Designing a minibinder for a Cryptophyceae glycolipid transfer protein domain-containing protein

Target sequence: MSAAFFPPVTEAWKKAQVKDGDVPCTAFLEAAEAFIPLFDRLGTVFSPVKSDVGGNVTKLKAAHAKNPTASLNKLILDEVAAGKTKDKTSASIALLWFKRAMQFIFSMLKKVSAGEDANKAAKSAYDETLSHYHGFLVKKSFQVALMAAPGSDSMLKALGNDKDQTMREMQEWVSAASPILDFIHEFLDKNNLDDKSKV

Starting binder, 86 residues: MFIIKYFKDLFNNGSEEEFEKEYLKQLNKLEKELEKYQKKKKKTSDSKLLKRFKKKLADLRLFVFILFFFFAQYLKKNRRFFRFFR

Computed backbone of the complex, before any changes:
Amino acid sequence: MSAAFFPPVTEAWKKAQVKDGDVPCTAFLEAAEAFIPLFDRLGTVFSPVKSDVGGNVTKLKAAHAKNPTASLNKLILDEVAAGKTKDKTSASIALLWFKRAMQFIFSMLKKVSAGEDANKAAKSAYDETLSHYHGFLVKKSFQVALMAAPGSDSMLKALGNDKDQTMREMQEWVSAASPILDFIHEFLDKNNLDDKSKV
Amino acid sequence: MFIIKYFKDLFNNGSEEEFEKEYLKQLNKLEKELEKYQKKKKKTSDSKLLKRFKKKLADLRLFVFILFFFFAQYLKKNRRFFRFFR
């Protein structure tokens, strides 16, 4: 029996909605951090994913601490102007990989919330999102790891007490997250920050 | 347990080529084993066989996690090689 995961997370993502063409950075980072424990609920095979996403959020927080009143957009645009978007501690790179990981999870959860089997959803979500940025060995590693992920019943039980209610709660998060992720994707693309190189 | 000790030694002492070759070999083996036992689990109604197949799948999942963990550490150790822009 598990406490409902999504309701408080969805509220955080609602607070992070785009306002006047800007992503409010404090609210965005709170929403991102609220989401990270999902990976603990999904099983130990997701621990490396949690570490990667968490590391990117940490980099974004460090950048924001240096300019606490800046929107997310301004943090990134300042890096563009300074020619520092490729630095290893770059907020731009951290945001790109955070967004890509979130697009994978968003795709998977959207499919599961529509009733698709979790194992199929994870595979197809990976194939249509992250796989484009992974070289052979990373891709193979992910594909095999996803085969070891829990099935639909296990996933839903880990996220709440009632399957149907959990799916509705998941749909609410999908609705709240969609416009934010789309905005960040388009913002990065518009600024030539969506480096298609594989890792 | 022998396989875990082997990978720990290879991670610490082996070349990148040696690690990646053996890692891929074990990853392919695990993929085949997961497919095999997932199919067996789906096709059986016998409660004793089902319990056995679930146990095997749990062991395979643990090994997947261990391999993925070592691979993640390998990428961090060799970030200069895999992140030639950084």

The site is mostly helical, taking in target residues Thr44 to Asp52 and Phe136 to Ala148. The binder faces it with helices 2 and 3, followed by a C-terminal tail. All structures and binding effects here are computed, not measured. Each variant is built on the running best and compared with it, and mutations are always in the binder.

Problem: Does Tyr23→Phe + Arg86→Trp make a better binder?

Solution: No, a worse one is predicted. In helix 2, Phe23 keeps tyrosine's contacts with target Leu137 and Ser141 but cannot hydrogen bond to the serine. At the tail's tip, Trp86 reaches target Pro48 and Asp52, where arginine hardly touched the target. The lost bond may be the cost, but neither mutation is tested alone.

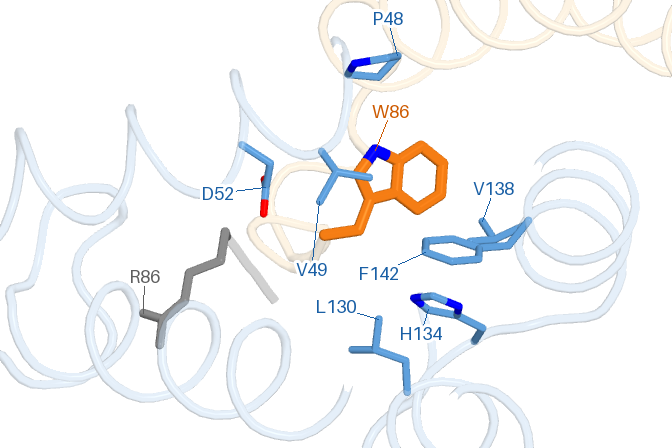
Arg86→Trp near target Pro48 and Asp52, with the old binder overlaid on the new pose; the old side chain is gray, the new orange and target residues blue. The close-ups each come from a single predicted structure, whose polar contacts are dashed; the text counts only contacts that most of the models share.

Problem: What's the effect of Phe65→His on binding?

Solution: Neutral, by prediction. This helix 3 phenylalanine rests against target Thr44 and Val45. In a shifted pose, histidine loses Val45 but hydrogen bonds to the Thr44 backbone, apparently an even trade.

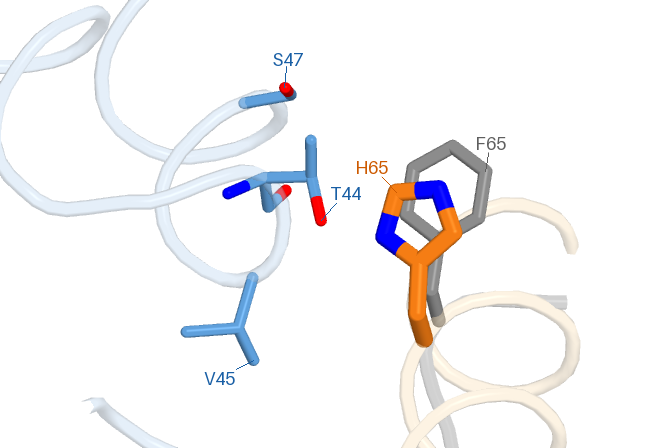
Phe65→His beside target Thr44, Val45 and Ser47.

Problem: Predict the consequence of Leu24→Phe + Glu31→Phe for target engagement.

Solution: Probably far weaker engagement, with no reliable placement of the binder. In helix 2, Leu24 had met target Phe136 and Leu137, while Glu31 formed a salt bridge with target Lys140. Phenylalanine cannot replace that charge pair, and either ring could crowd the interface.

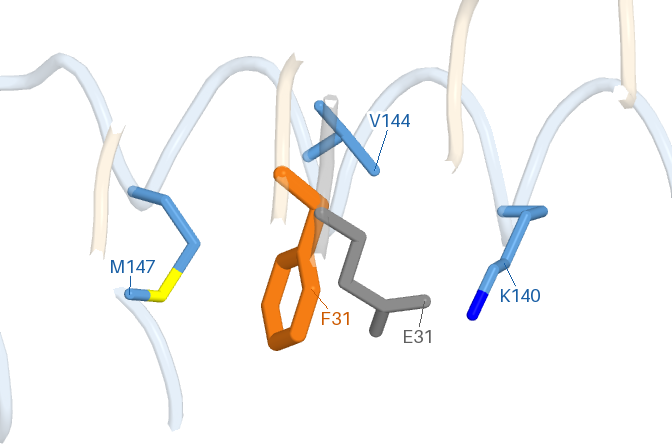
Glu31→Phe with target Lys140, Val144 and Met147.

Problem: Does Arg61→Leu + Arg79→Leu improve the binder?

Solution: No, the prediction is worse. In helix 3, Leu61 keeps arginine's contact with target Ala148, and Leu79 removes a positive charge near target Lys88. That sounds helpful, but the pose shifts: binder Val64 loses target Val144 and Ala148, and binder Phe65 loses target Thr44. Either mutation could be responsible.

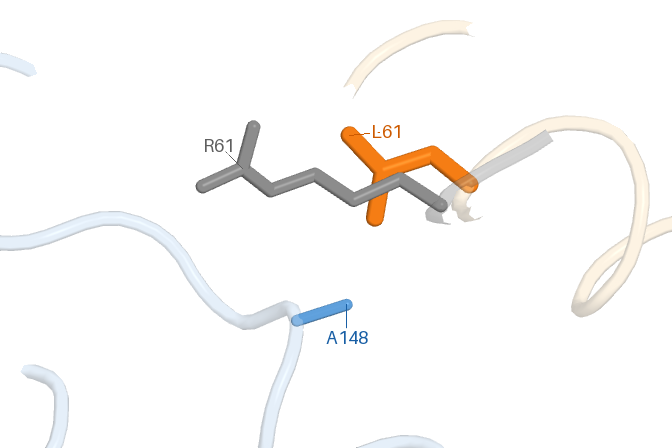
Arg61→Leu next to target Ala148.

Problem: How does Glu31→Trp affect binding?

Solution: Negatively, as modelled. Tryptophan still lies against target Val144 and Met147, but the salt bridge to Lys140 disappears and the pose moves. New contacts elsewhere do not compensate, suggesting that glutamate's charge is worth more here than hydrophobic bulk.

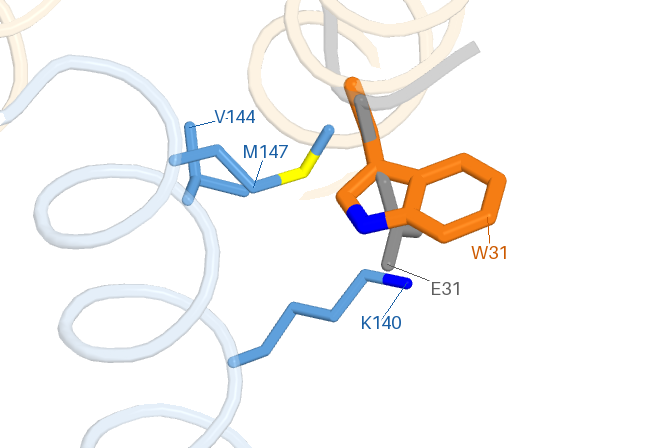
Glu31→Trp among target Lys140, Val144 and Met147.

Problem: Predict what Tyr23→Asp + Leu27→Met does to engagement.

Solution: Probably far weaker engagement, and no dependable pose emerges. Aspartate removes the ring that covered target Leu137 and Ser141. Methionine replaces a branched leucine, one helical turn along, that fitted against target Lys140, Ser141 and Val144. Their separate effects are unknown.

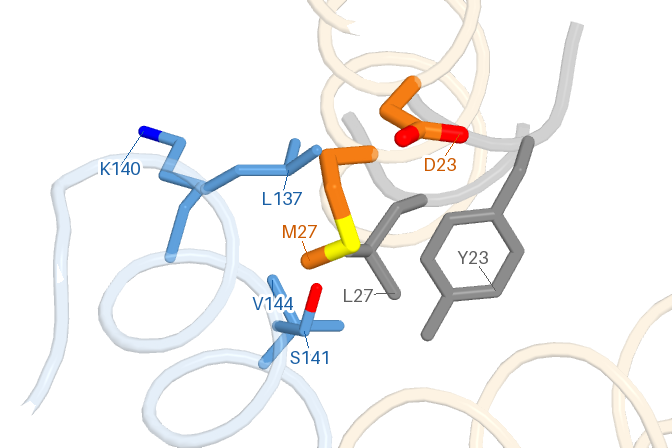
Tyr23→Asp + Leu27→Met with target Leu137, Lys140, Ser141 and Val144.

Problem: Does Leu27→Lys make a better binder?

Solution: No, a far worse one is predicted, again without a trustworthy pose. Lysine brings a positive charge to leucine's place beside target Lys140 and Val144. Repulsion and the cost of burying a charge are plausible reasons.

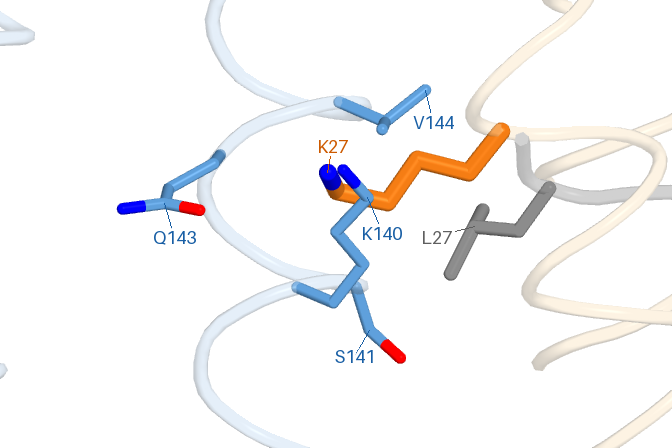
Leu27→Lys overlaid on the earlier pose, near target Lys140, Ser141 and Val144.

Problem: What's the effect of Arg61→Lys on binding?

Solution: Positive, by prediction, and this becomes the running best. Lysine keeps the charge and the contact with target Ala148 in a slimmer side chain. Elsewhere, binder Phe85 gains target Phe142, while binder Gln38 loses its hydrogen bond to the target Met147 backbone. The local contacts do not explain the gain.

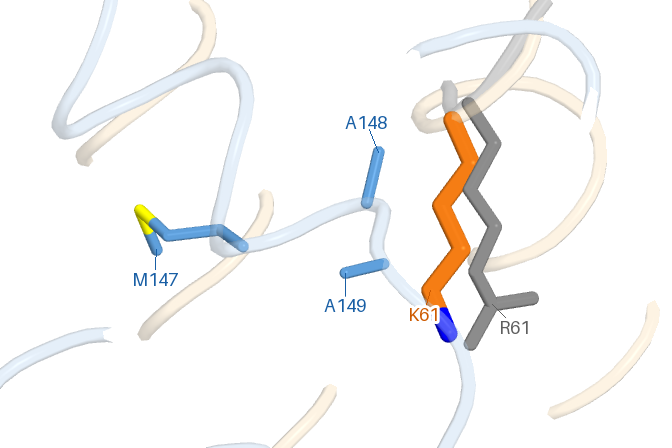
Arg61→Lys beside target Met147, Ala148 and Ala149.

Problem: Predict the consequence of Phe81→Tyr + Phe85→Ser for engagement.

Solution: Probably no change, so neither is kept. In the tail, either ring at position 81 only grazes target Val199. Phe85 had nestled among target residues including Val49, Trp97 and Phe142, and serine gives up nearly all of that at no apparent cost.

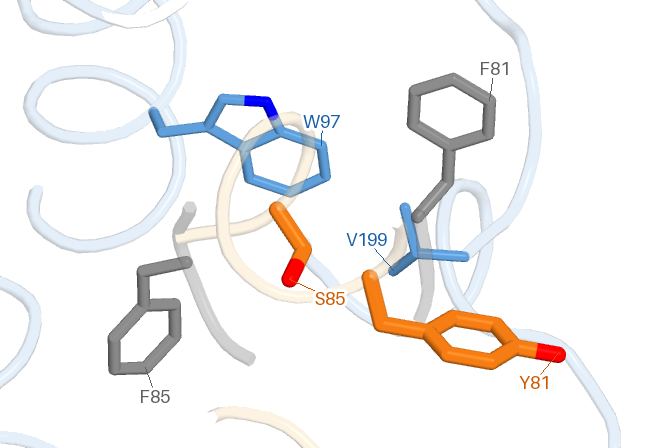
Phe81→Tyr + Phe85→Ser near target Trp97 and Val199, with the old binder overlaid on the new pose.

Problem: Does Arg83→Leu + Phe85→Ser improve the binder?

Solution: No, it is predicted to be no different. Tail position 83 only brushes the target with either side chain. Ser85 hydrogen bonds to target Asp52, and binder Phe84 moves against target Asp52 and Trp97, perhaps standing in for the missing ring.

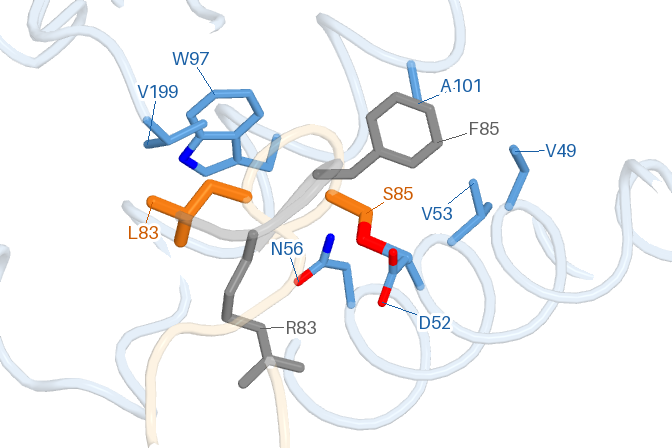
Arg83→Leu + Phe85→Ser with target Asp52, Trp97 and Val199.

Problem: How does Gln38→Leu + Val64→Tyr affect binding?

Solution: Negatively, as computed. Position 38 in helix 2 skims target Met147 before and after. Val64 in helix 3 had fitted against target Val144, Ala145 and Ala148; tyrosine keeps Ala145 and hydrogen bonds to the target Ser141 backbone. Binder Tyr23 and Phe65 lose contacts, suggesting that the large ring disturbs the fit, though it is not tested alone.

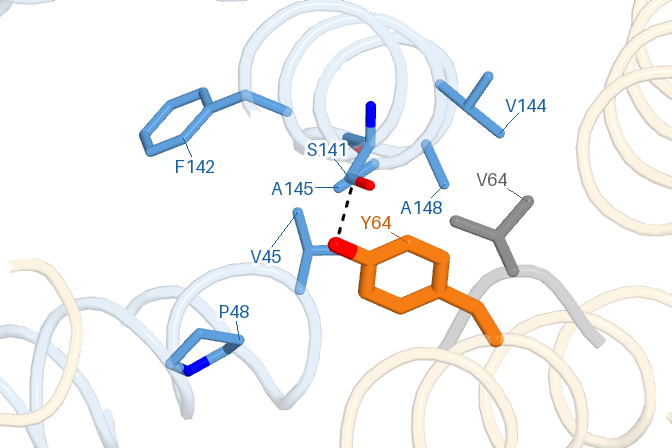
Val64→Tyr among target Ser141, Val144, Ala145 and Ala148.

Problem: Predict what Phe85→Ser + Arg86→Asn does to engagement.

Solution: Probably no change. The tail's tip trades its contacts around target Asp52 and Trp97 for target Lys59, with which Asn86 makes a backbone hydrogen bond. The tail seems to have several comparable resting places.

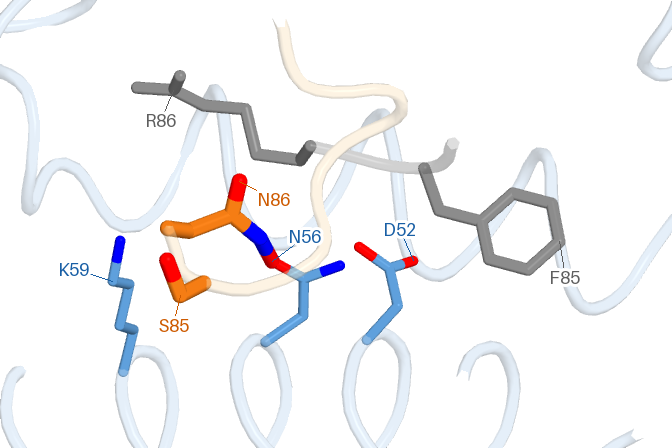
Phe85→Ser + Arg86→Asn near target Asp52, Asn56 and Lys59, with the old binder overlaid on the new pose.

Problem: Does Phe85→Ser alone make a better binder?

Solution: No, it's no different in the prediction. Serine makes no lasting contact with the target, so the phenylalanine's extensive packing appears dispensable. A well-buried residue in a modelled tail need not be an anchor.

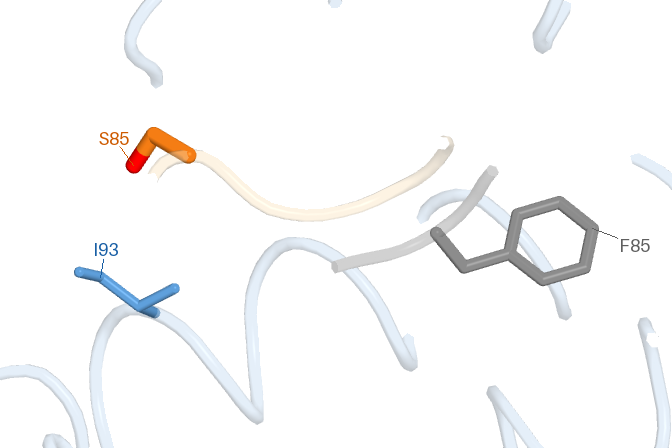
Phe85→Ser near target Ile93, with the old binder overlaid on the new pose.

Problem: What's the effect of Phe65→Thr + Phe81→Gln on binding?

Solution: Positive, by prediction, and both join Lys61 in the running best. Threonine holds target Thr44 and Val45 with a smaller, partly polar side chain. Gln81 lies against target Lys88, where phenylalanine had grazed Val199. Replacing greasy rings near polar residues may help, but the credit cannot be divided.

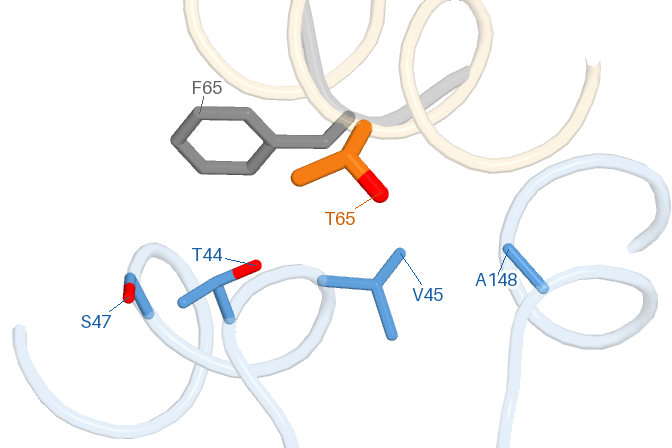
Phe65→Thr beside target Thr44, Val45 and Ser47.

Problem: Predict the consequence of Phe84→Met + Arg86→Asn for engagement.

Solution: Probably no change. Tail residue 84 exchanges packing against target Pro48, Val138 and Phe142 for a backbone hydrogen bond with target His134. Asn86 hydrogen bonds with target Asp52 and Asn56, where arginine now had no consistent partner. Gains and losses may cancel.

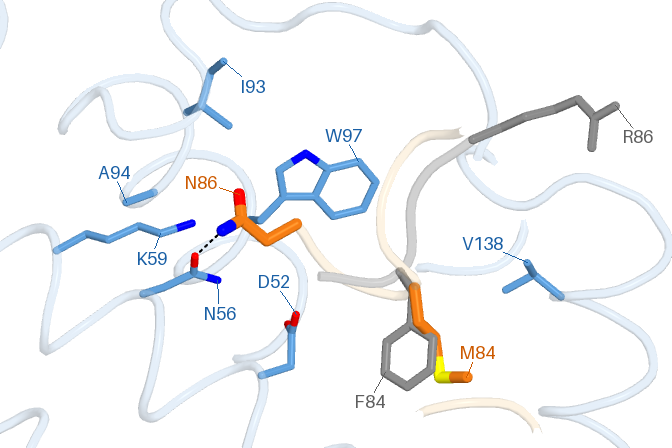
Phe84→Met + Arg86→Asn with target Asp52, Asn56 and Val138.

Problem: Does Phe84→Met alone improve the binder?

Solution: No, the prediction is about the same. Methionine only brushes target Trp97, His134 and Phe142. Even without Asn86 to compensate, this ring's packing seems to matter little.

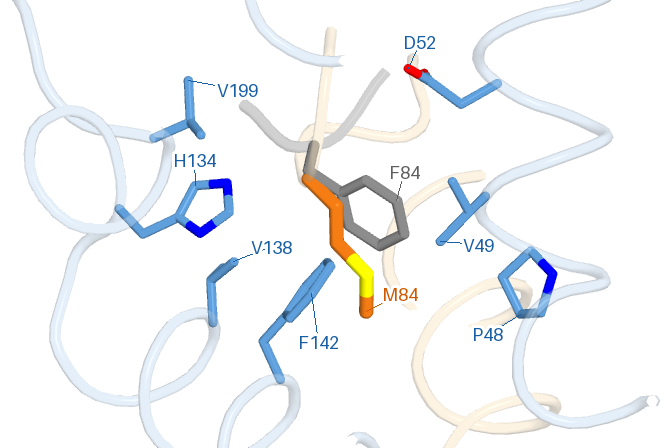
Phe84→Met near target Pro48, His134, Val138 and Phe142.

Problem: What's the effect of Phe53→Tyr on binding?

Solution: Neutral, as modelled. Neither ring at this helix 3 position stays in touch with the target, so the added hydroxyl presumably has no partner there.

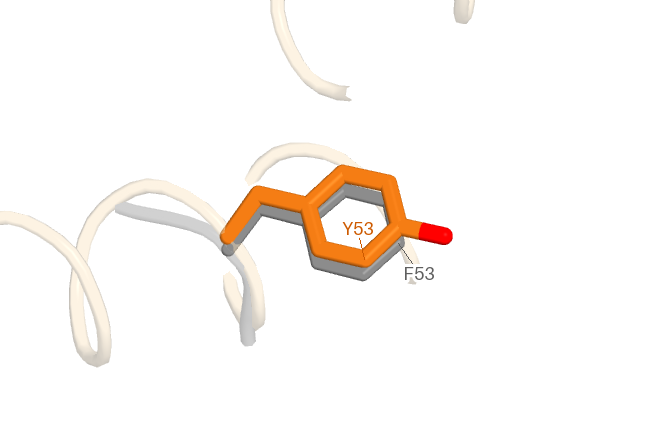
Phe53→Tyr, with no target residue close enough to draw.

Problem: Predict what Val64→Met does to engagement.

Solution: Probably weaker engagement. Methionine keeps target Val144 and Ala145 but loses Ala148. Binder Tyr23 loses its packing against target Leu137 and Ser141, and binder Thr65 loses target Thr44. The tyrosine variant showed the same pattern, suggesting that a larger residue at 64 unsettles both helices.

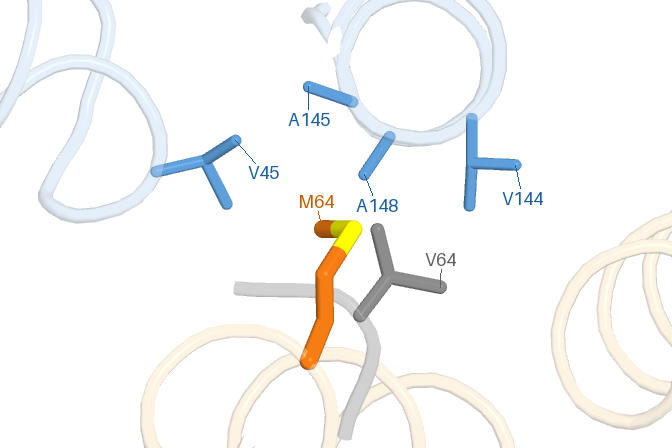
Val64→Met among target Val45, Val144, Ala145 and Ala148.

The best design overall carries Arg61→Lys + Phe65→Thr + Phe81→Gln. It is predicted to bind better than the start, with a confidently modelled interface.

Final binder: MFIIKYFKDLFNNGSEEEFEKEYLKQLNKLEKELEKYQKKKKKTSDSKLLKRFKKKLADLKLFVTILFFFFAQYLKKNRRQFRFFR

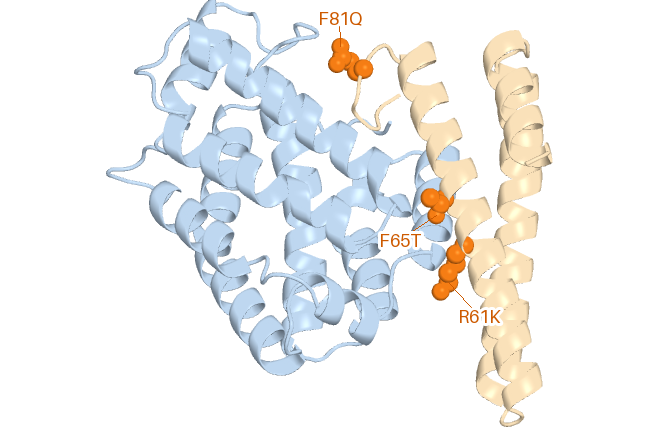
The final complex, with the target pale blue, the binder pale orange and side chains that differ from the start as orange spheres.

The predictions favor a binder that fits closely along the target helix from Leu137 to Ala148. On the binder, that means hydrophobic leucine at 27, glutamate at 31 to pair with target Lys140, and compact valine at 64. Tyr23 and Leu24 are best retained, although they change only in paired mutations. Binder Phe68 and Phe71 also sit in this interface, but are untested.

Lysine is favored over arginine at binder position 61. Position 65 needs no aromatic ring, and threonine there with glutamine at 81 is the preferred combination. The tail's Phe84 and Phe85 can each be replaced with little predicted effect. The changes to avoid are a positive charge at 27, an aromatic residue in place of Glu31, and extra bulk at 64.